The starting design is a 66-residue minibinder of four helices, set against the flagellar secretion chaperone FliS from Clostridia. All structures and outcomes described here are model-based predictions, untested by experiment.

Target sequence: MINAFQKNAYQRYQYNSVMSASPQQLLIMLLDGAIKFVRLGREDIKQKDMEGAHYNLSKAQDIVMELDESLDMDYDISQSLSGIYEFIYRQLIEANIKKDIKTLDQVELFLCDLKDTWVEALKTARKAEVQYGGK

Starting binder: MTFEELMEDVKSYVEGGEAEELVNSVKSTARDESLQQVFKYLDEYEKSGDEDYFDDFLDLLLDVLQ

In silico complex, binder last:
Amino acid sequence: MINAFQKNAYQRYQYNSVMSASPQQLLIMLLDGAIKFVRLGREDIKQKDMEGAHYNLSKAQDIVMELDESLDMDYDISQSLSGIYEFIYRQLIEANIKKDIKTLDQVELFLCDLKDTWVEALKTARKAEVQYGGK
Amino acid sequence: MTFEELMEDVKSYVEGGEAEELVNSVKSTARDESLQQVFKYLDEYEKSGDEDYFDDFLDLLLDVLQ
């Protein structure tokens, strides 16, 4: 509470970014969710909680499917993005069936790389708009 | 195409001045009312660290995107 004013200003900055966000910001938050569920599912496997692993990894699968469904296929790049999401989805299903920690480690890296690429794309698109007159 | 080849294609849009095309490839799905509740759960999660709020945020966000 004591530093609430300063914390609220920082949180409002991030919150305003999300509130003014396009679907792309919501997509980044979905990627964070998928990464969380992969990490939880991997931990569940290490603790031999196979029901928990199935639940958490199935949530990650659901998120990746929603990401694929969010693509506007009128854009050429969406074919490459869909290929990426489909690949990750298949890896998640296989890892969930086999309870394969090594595959989950790879999926986490793929999701993090994809998230970082989206974040960079948003920054680059906003910077280009400002520098080239905002058309 | 391998995963790495697909990722290189996507990253080339960012590096090659086509980042706006990549950003615009996501469908518009937002309804202001649904997004307000999504942001409320996110705000509660950031304040409390309570994972139940993050789960509620994800559940509602996935519902909105359908």

In binder helix 1, Phe3, Leu6, Met7 and Val10 cover a hydrophobic patch that includes target Ile77, Leu81, Ile84 and Phe110. Helix 2 rests Leu22 against target Trp118, and binder Ser25 and Lys27 pair their backbones with those of target Asp72 and Ser70. Helices 3 and 4 lie along the face carrying target Leu26, Met29 and Leu30. Each variant is built from the best design so far, the incumbent, and compared with it.

When the swaps glutamate 20 to arginine, asparagine 24 to tyrosine, serine 25 to leucine and leucine 35 to phenylalanine are introduced, the predicted complex is far weaker. Binder Asn24 and Ser25 originally lean on target Tyr75, and binder Leu35 on target Leu26. Larger side chains may crowd these sites, but the variant has no reliable placement from which to judge.

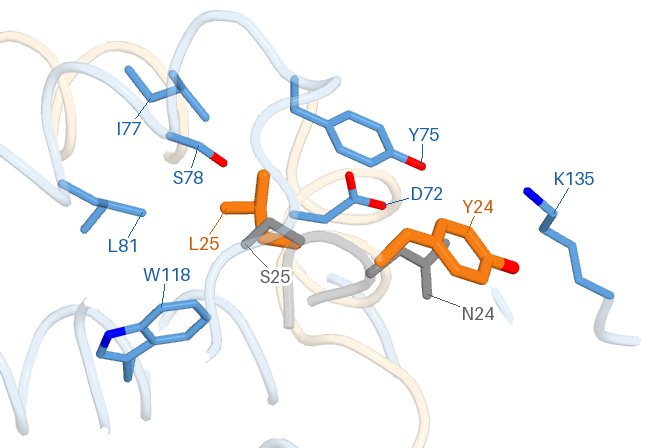
Serine 25 to leucine and asparagine 24 to tyrosine near target Asp72 and Tyr75, with old side chains gray, new ones orange and target residues blue. Each close-up shows one of several predicted models, with close polar atoms joined by dashes; the text goes by what most predictions agree on, which may be fewer bonds.

The glutamate 15 to arginine variant's affinity is estimated to be close to the incumbent's. Neither side chain at this helix 1 position keeps in contact with the target, which probably explains why reversing the charge matters so little. The swap is not kept.

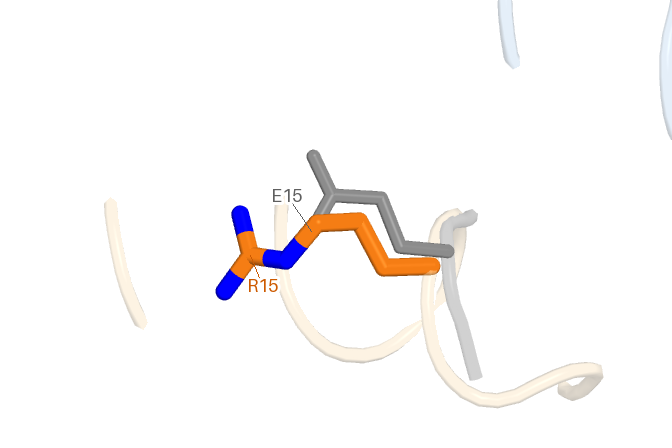
Glutamate 15 to arginine, with no target residue near enough to draw.

In terms of predicted binding, tyrosine 13 to histidine makes the binder inferior to the incumbent. Both rings touch target Ile77, but histidine is smaller and more polar, and may cover it less well. Binder Glu21 and Val23 also lose their respective contacts with target Tyr75 and Leu122, suggesting that the disturbance reaches helix 2.

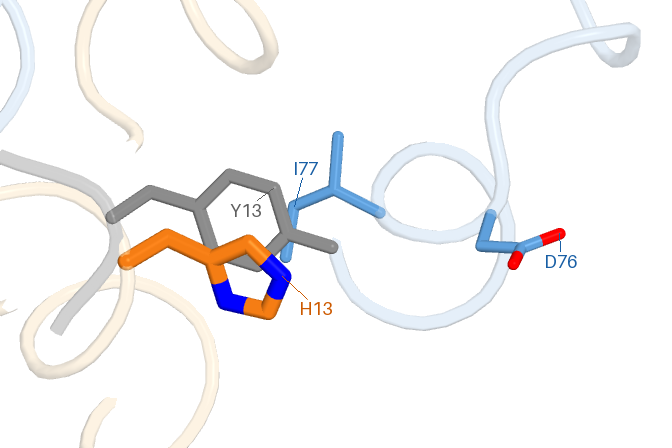
Tyrosine 13 to histidine beside target Asp76 and Ile77.

The takeaway for leucine 6 to isoleucine, lysine 40 to tryptophan, glutamate 46 to leucine and leucine 65 to methionine is that predicted binding deteriorates sharply. In the incumbent, Leu6 sits against target Ser80, Gly83 and Ile84, and binder Leu65 against target Leu30, while the other two have no lasting partner. The variant cannot be placed with confidence, so the cause stays unresolved.

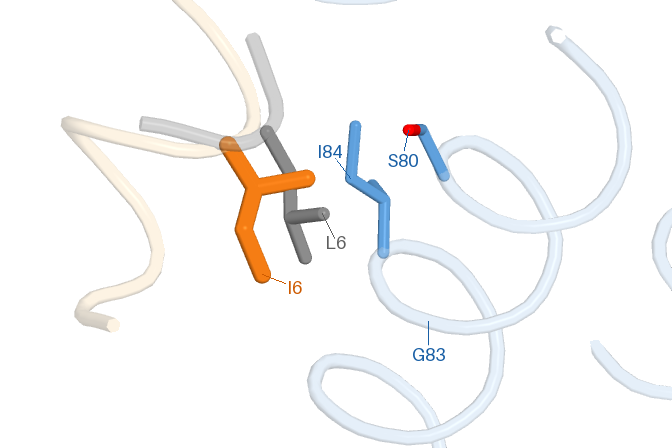
Leucine 6 to isoleucine beside target Ser80, Gly83 and Ile84.

Summed up briefly, the prediction for leucine 22 to aspartate, threonine 29 to isoleucine, phenylalanine 57 to leucine and leucine 62 to glutamate is much worse. Binder Leu22 normally nestles among target Ile77, Leu81, Trp118 and Ala121, and binder Leu62 meets target Leu30, Ile63 and Glu66. Carboxylates are plausibly costly in such largely nonpolar surroundings, although no swap is isolated and no dependable pose emerges.

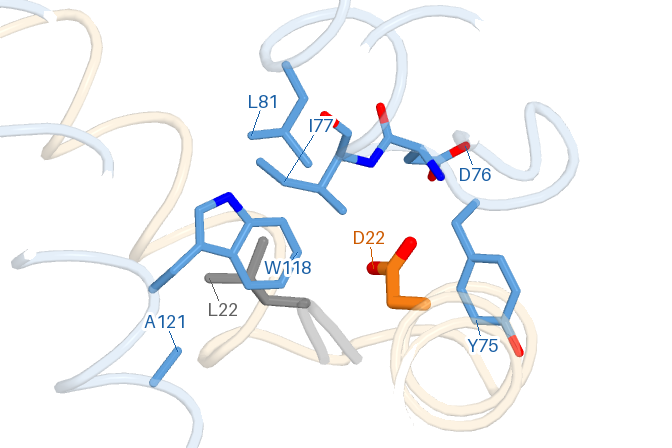
Leucine 22 to aspartate, overlaid on the earlier pose, among target Ile77, Leu81, Trp118 and Ala121.

When leucine 35 to arginine is introduced, the modelled complex is far tighter. Leucine at this helix 3 position touches only target Leu26. Arginine keeps that contact, reaches target Val18 and Met19, and hydrogen-bonds to the latter's backbone. Its long stem apparently preserves the packing while its polar tip finds a carbonyl. The pose also shifts: binder Ala30 and Arg31 meet target Ser70 and Pro23 respectively, while binder Asp55 loses its salt bridge to target Lys36. This variant becomes the incumbent.

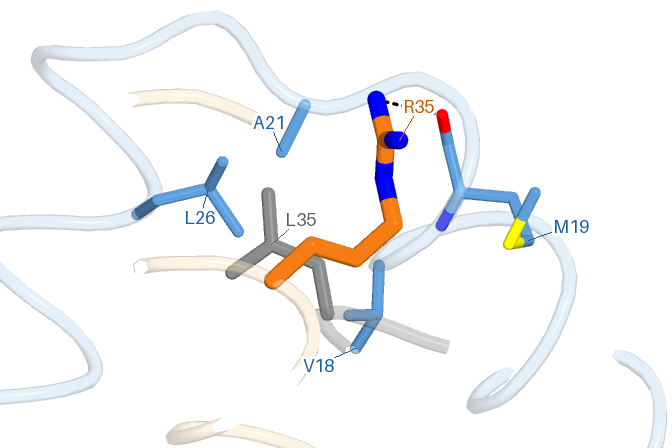
Leucine 35 to arginine near target Val18, Met19, Ala21 and Leu26, with the old binder overlaid on the new pose.

The lysine 27 to phenylalanine variant's affinity is estimated to be far below the incumbent's. This loop lysine lies along target Ser70, Leu71 and Asp72 and hydrogen-bonds to the backbone of target Glu69. A rigid ring has no side-chain donor to offer, which may be why the variant finds no convincing position on the target.

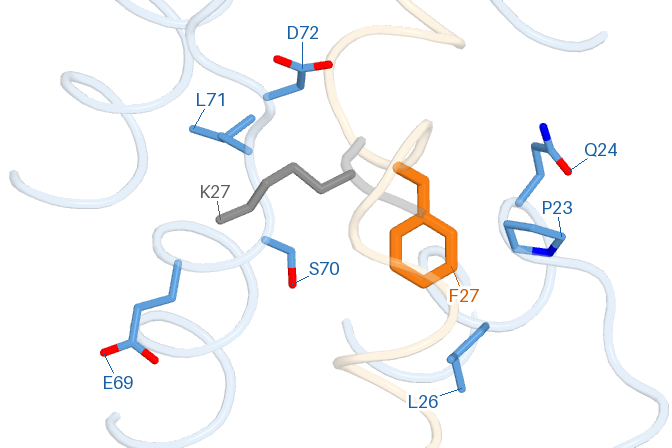
Lysine 27 to phenylalanine beside target Glu69, Ser70, Leu71 and Asp72.

In terms of computed binding, valine 64 to aspartate leaves the binder greatly inferior to the incumbent. In the shifted pose, this helix 4 valine contacts target Gln25 and Ile28, and its backbone bonds to target Gln25 and Arg126. Aspartate holds none of these, and binder Leu60 parts from target Met29. A charge seems poorly suited to this packing site.

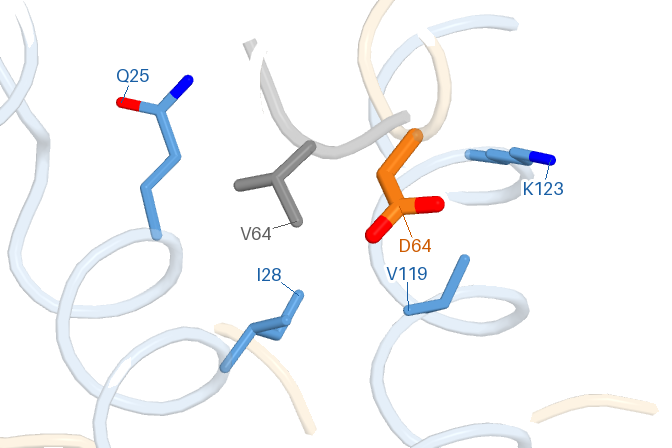
Valine 64 to aspartate near target Gln25, Ile28, Val119 and Lys123.

For aspartate 9 to asparagine, the takeaway is that predicted binding holds steady. Both side chains hydrogen-bond from helix 1 to target Ser80, so the negative charge appears dispensable. The incumbent keeps its aspartate.

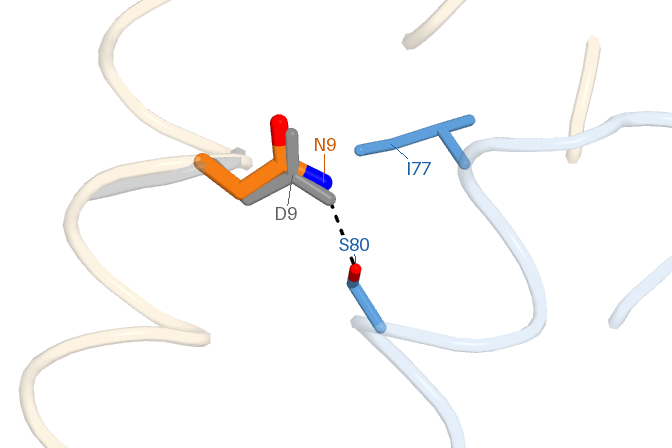
Aspartate 9 to asparagine beside target Ile77 and Ser80.

The computed verdict on glutamate 46 to leucine, now made alone, is far worse. The glutamate only grazes target Lys7 and Gln11, and leucine grazes just the latter, so local contacts do not explain the drop. The losses lie nearby in helix 3, where binder Tyr41, Glu44 and Tyr45 give up contacts with target Asp32, Phe37 and Leu40 respectively.

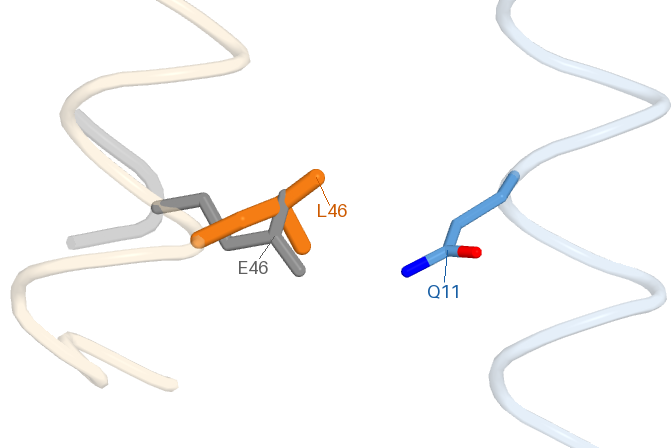
Glutamate 46 to leucine near target Gln11, with the old binder overlaid on the new pose.

With valine 26 to asparagine, the complex is predicted to be much weaker. This loop valine fits among target Pro23, Gln24, Leu27 and Trp118, of which asparagine retains only Leu27. Binder Lys27 also loses its bond to the target Glu69 backbone. A polar amide probably suits this mostly hydrophobic pocket badly, and new contacts elsewhere do not compensate.

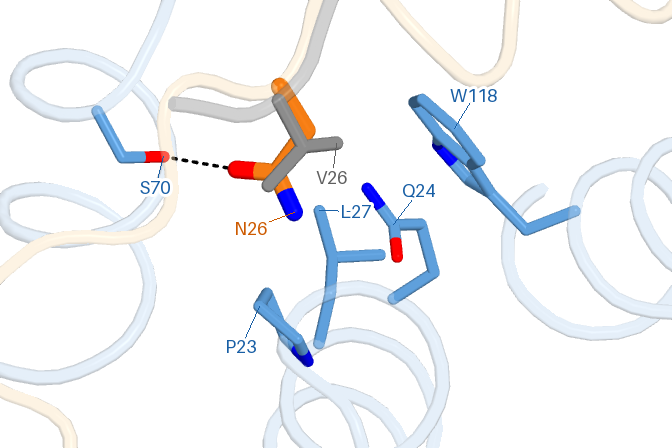
Valine 26 to asparagine among target Pro23, Gln24, Leu27 and Trp118.

The aspartate 63 to glutamate variant has an estimated affinity near the incumbent's. Either acid forms a salt bridge from helix 4 to target Lys123. The longer one also touches target Val119, without evident benefit, and is not carried forward.

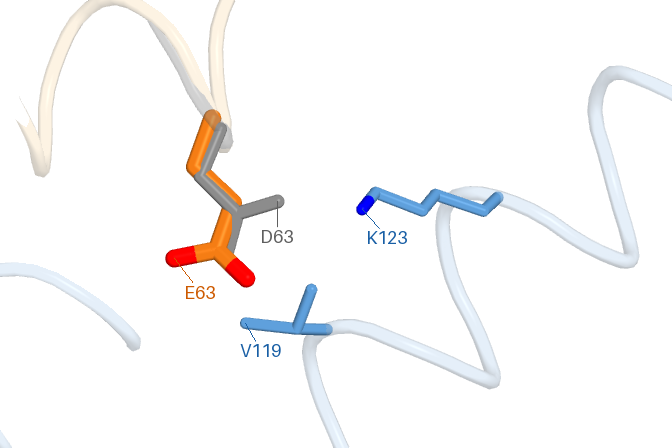
Aspartate 63 to glutamate beside target Val119 and Lys123.

Together, glutamate 21 to isoleucine, asparagine 24 to arginine, valine 26 to asparagine and glutamate 44 to lysine are expected to make the binder far inferior to the incumbent. The first two positions ordinarily contact target Tyr75, and binder Glu44 hydrogen-bonds to target Tyr55. No trustworthy pose results. Binder Asn26 is already damaging alone, so little can be concluded about its companions.

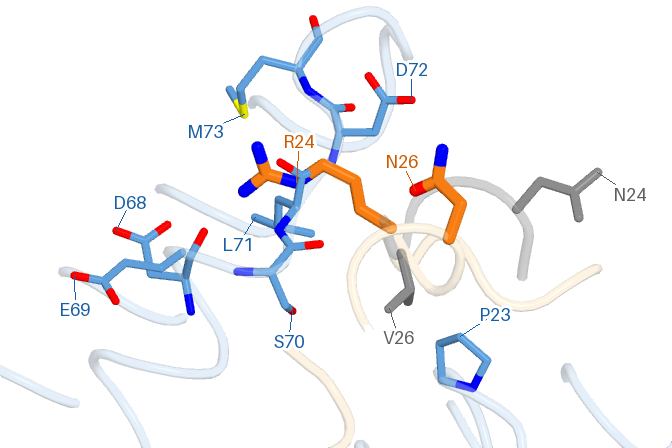
Valine 26 to asparagine and asparagine 24 to arginine, overlaid on the earlier pose, near target Pro23, Ser70 and Asp72.

The takeaway for leucine 6 to serine, valine 26 to tyrosine, tyrosine 53 to glutamate and leucine 58 to valine is that modelled binding deteriorates. Binder Ser6 no longer reaches target Gly83, binder Tyr26 trades target Gln24 and Trp118 for Ser70, and binder Val58 loses hold of target Tyr10 and Tyr13. Binder Glu53 gains a salt bridge to target Arg39, but the combined loss of packing seems to outweigh it.

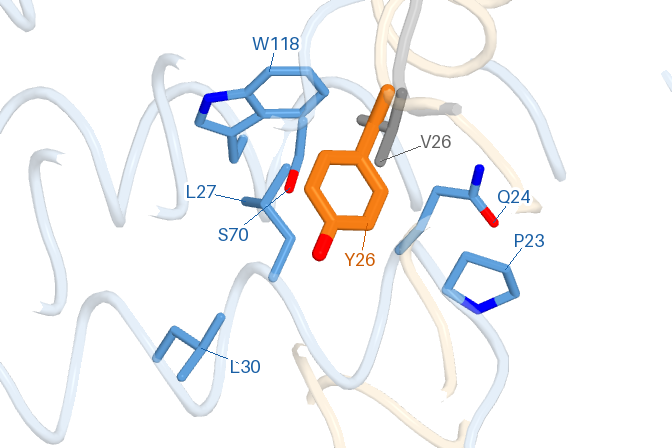
Valine 26 to tyrosine among target Pro23, Leu27, Ser70 and Trp118.

In a word, the prediction for leucine 22 to methionine, phenylalanine 39 to glutamine, phenylalanine 57 to aspartate and leucine 60 to asparagine is better. Binder Met22, flexible and still hydrophobic, keeps target Leu81, Trp118 and Ala121 while releasing Ile77. The other three swaps surrender most or all of their packing around target Val18 and Met29. Meanwhile, binder Val10 gains target Ser80 and Ile84, and binder Arg35 adds a bond to the target Val18 backbone. These mixed changes do not clearly explain the gain, and no single swap can claim it. All four pass into the new incumbent.

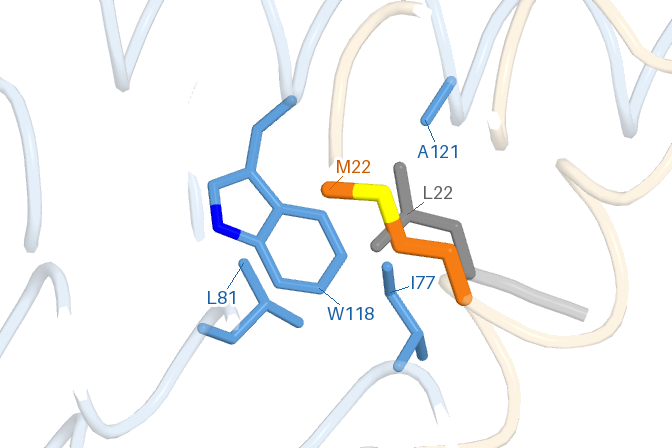
Leucine 22 to methionine among target Ile77, Leu81, Trp118 and Ala121.

When serine 25 to threonine is introduced, the computed complex is weaker. Threonine preserves the backbone pairing with target Asp72 and the contact with target Tyr75, and adds target Leu81. However, binder Arg35 loses its bonds to the backbones of target Val18 and Ala21. The extra methyl group may nudge the binder out of its preferred seat.

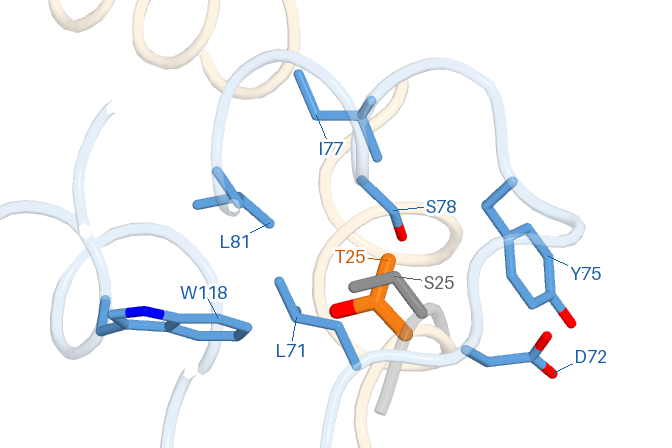
Serine 25 to threonine near target Asp72, Tyr75 and Leu81.

The variant with leucine 6 to phenylalanine, leucine 42 to methionine, aspartate 52 to isoleucine and leucine 58 to methionine has a lower estimated affinity than the incumbent. Binder Phe6 keeps leucine's partners, but binder Ile52 forfeits a hydrogen bond to target Tyr10, and position 58 moves from target Asp32 to Ile28. Binder Met42 settles against target Val18 as binder Arg35 loses its packing there, so the two may compete, although the swaps' effects cannot be separated.

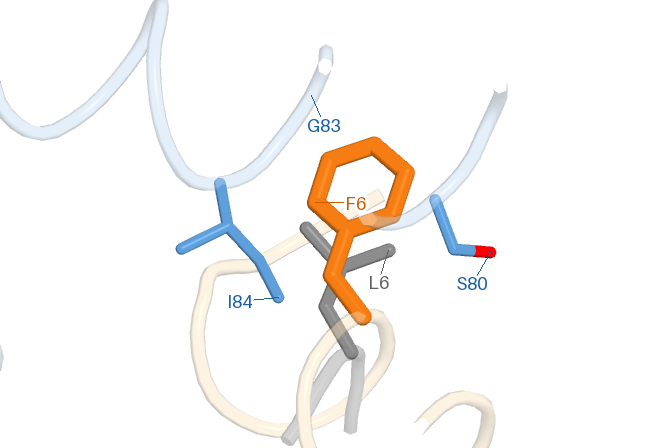
Leucine 6 to phenylalanine beside target Ser80, Gly83 and Ile84.

The best design therefore combines leucine 35 to arginine with leucine 22 to methionine, phenylalanine 39 to glutamine, phenylalanine 57 to aspartate and leucine 60 to asparagine. It is predicted to bind far better than the start, through a confidently modelled interface.

Final binder: MTFEELMEDVKSYVEGGEAEEMVNSVKSTARDESRQQVQKYLDEYEKSGDEDYFDDDLDNLLDVLQ

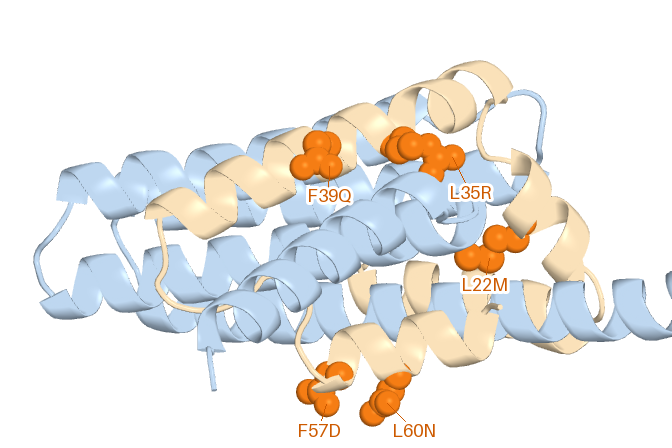
The whole final complex, with the target pale blue, the binder pale orange and side chains that differ from the start shown as orange spheres.

Against FliS, the predictions favor a binder that combines hydrophobic packing with hydrogen bonds to the target's backbone. Binder Phe3, Leu6, Met7 and Val10 cover the patch around target Ile84, with tyrosine preferred to histidine at binder position 13. Near target Trp118, the favored binder residues are methionine or leucine at 22 and a compact valine at 26. The backbone bonds come from the binder's small Ser25, its Lys27 and its Arg35, the one swap shown to help on its own. Along helix 3, binder Tyr41 and Tyr45 cover target Phe37, while binder Lys40 and Glu44 pair with target Glu66 and Lys59 respectively.

The predictions tolerate conservative swaps at binder positions 9 and 63 and a charge reversal at 15. They disfavor threonine at 25, asparagine at 26, phenylalanine at 27, leucine at 46, aspartate at 64 and, less certainly, a buried charge at 22. They also reward attention to the whole interface, since a swap that adds a contact locally can cost others some distance away.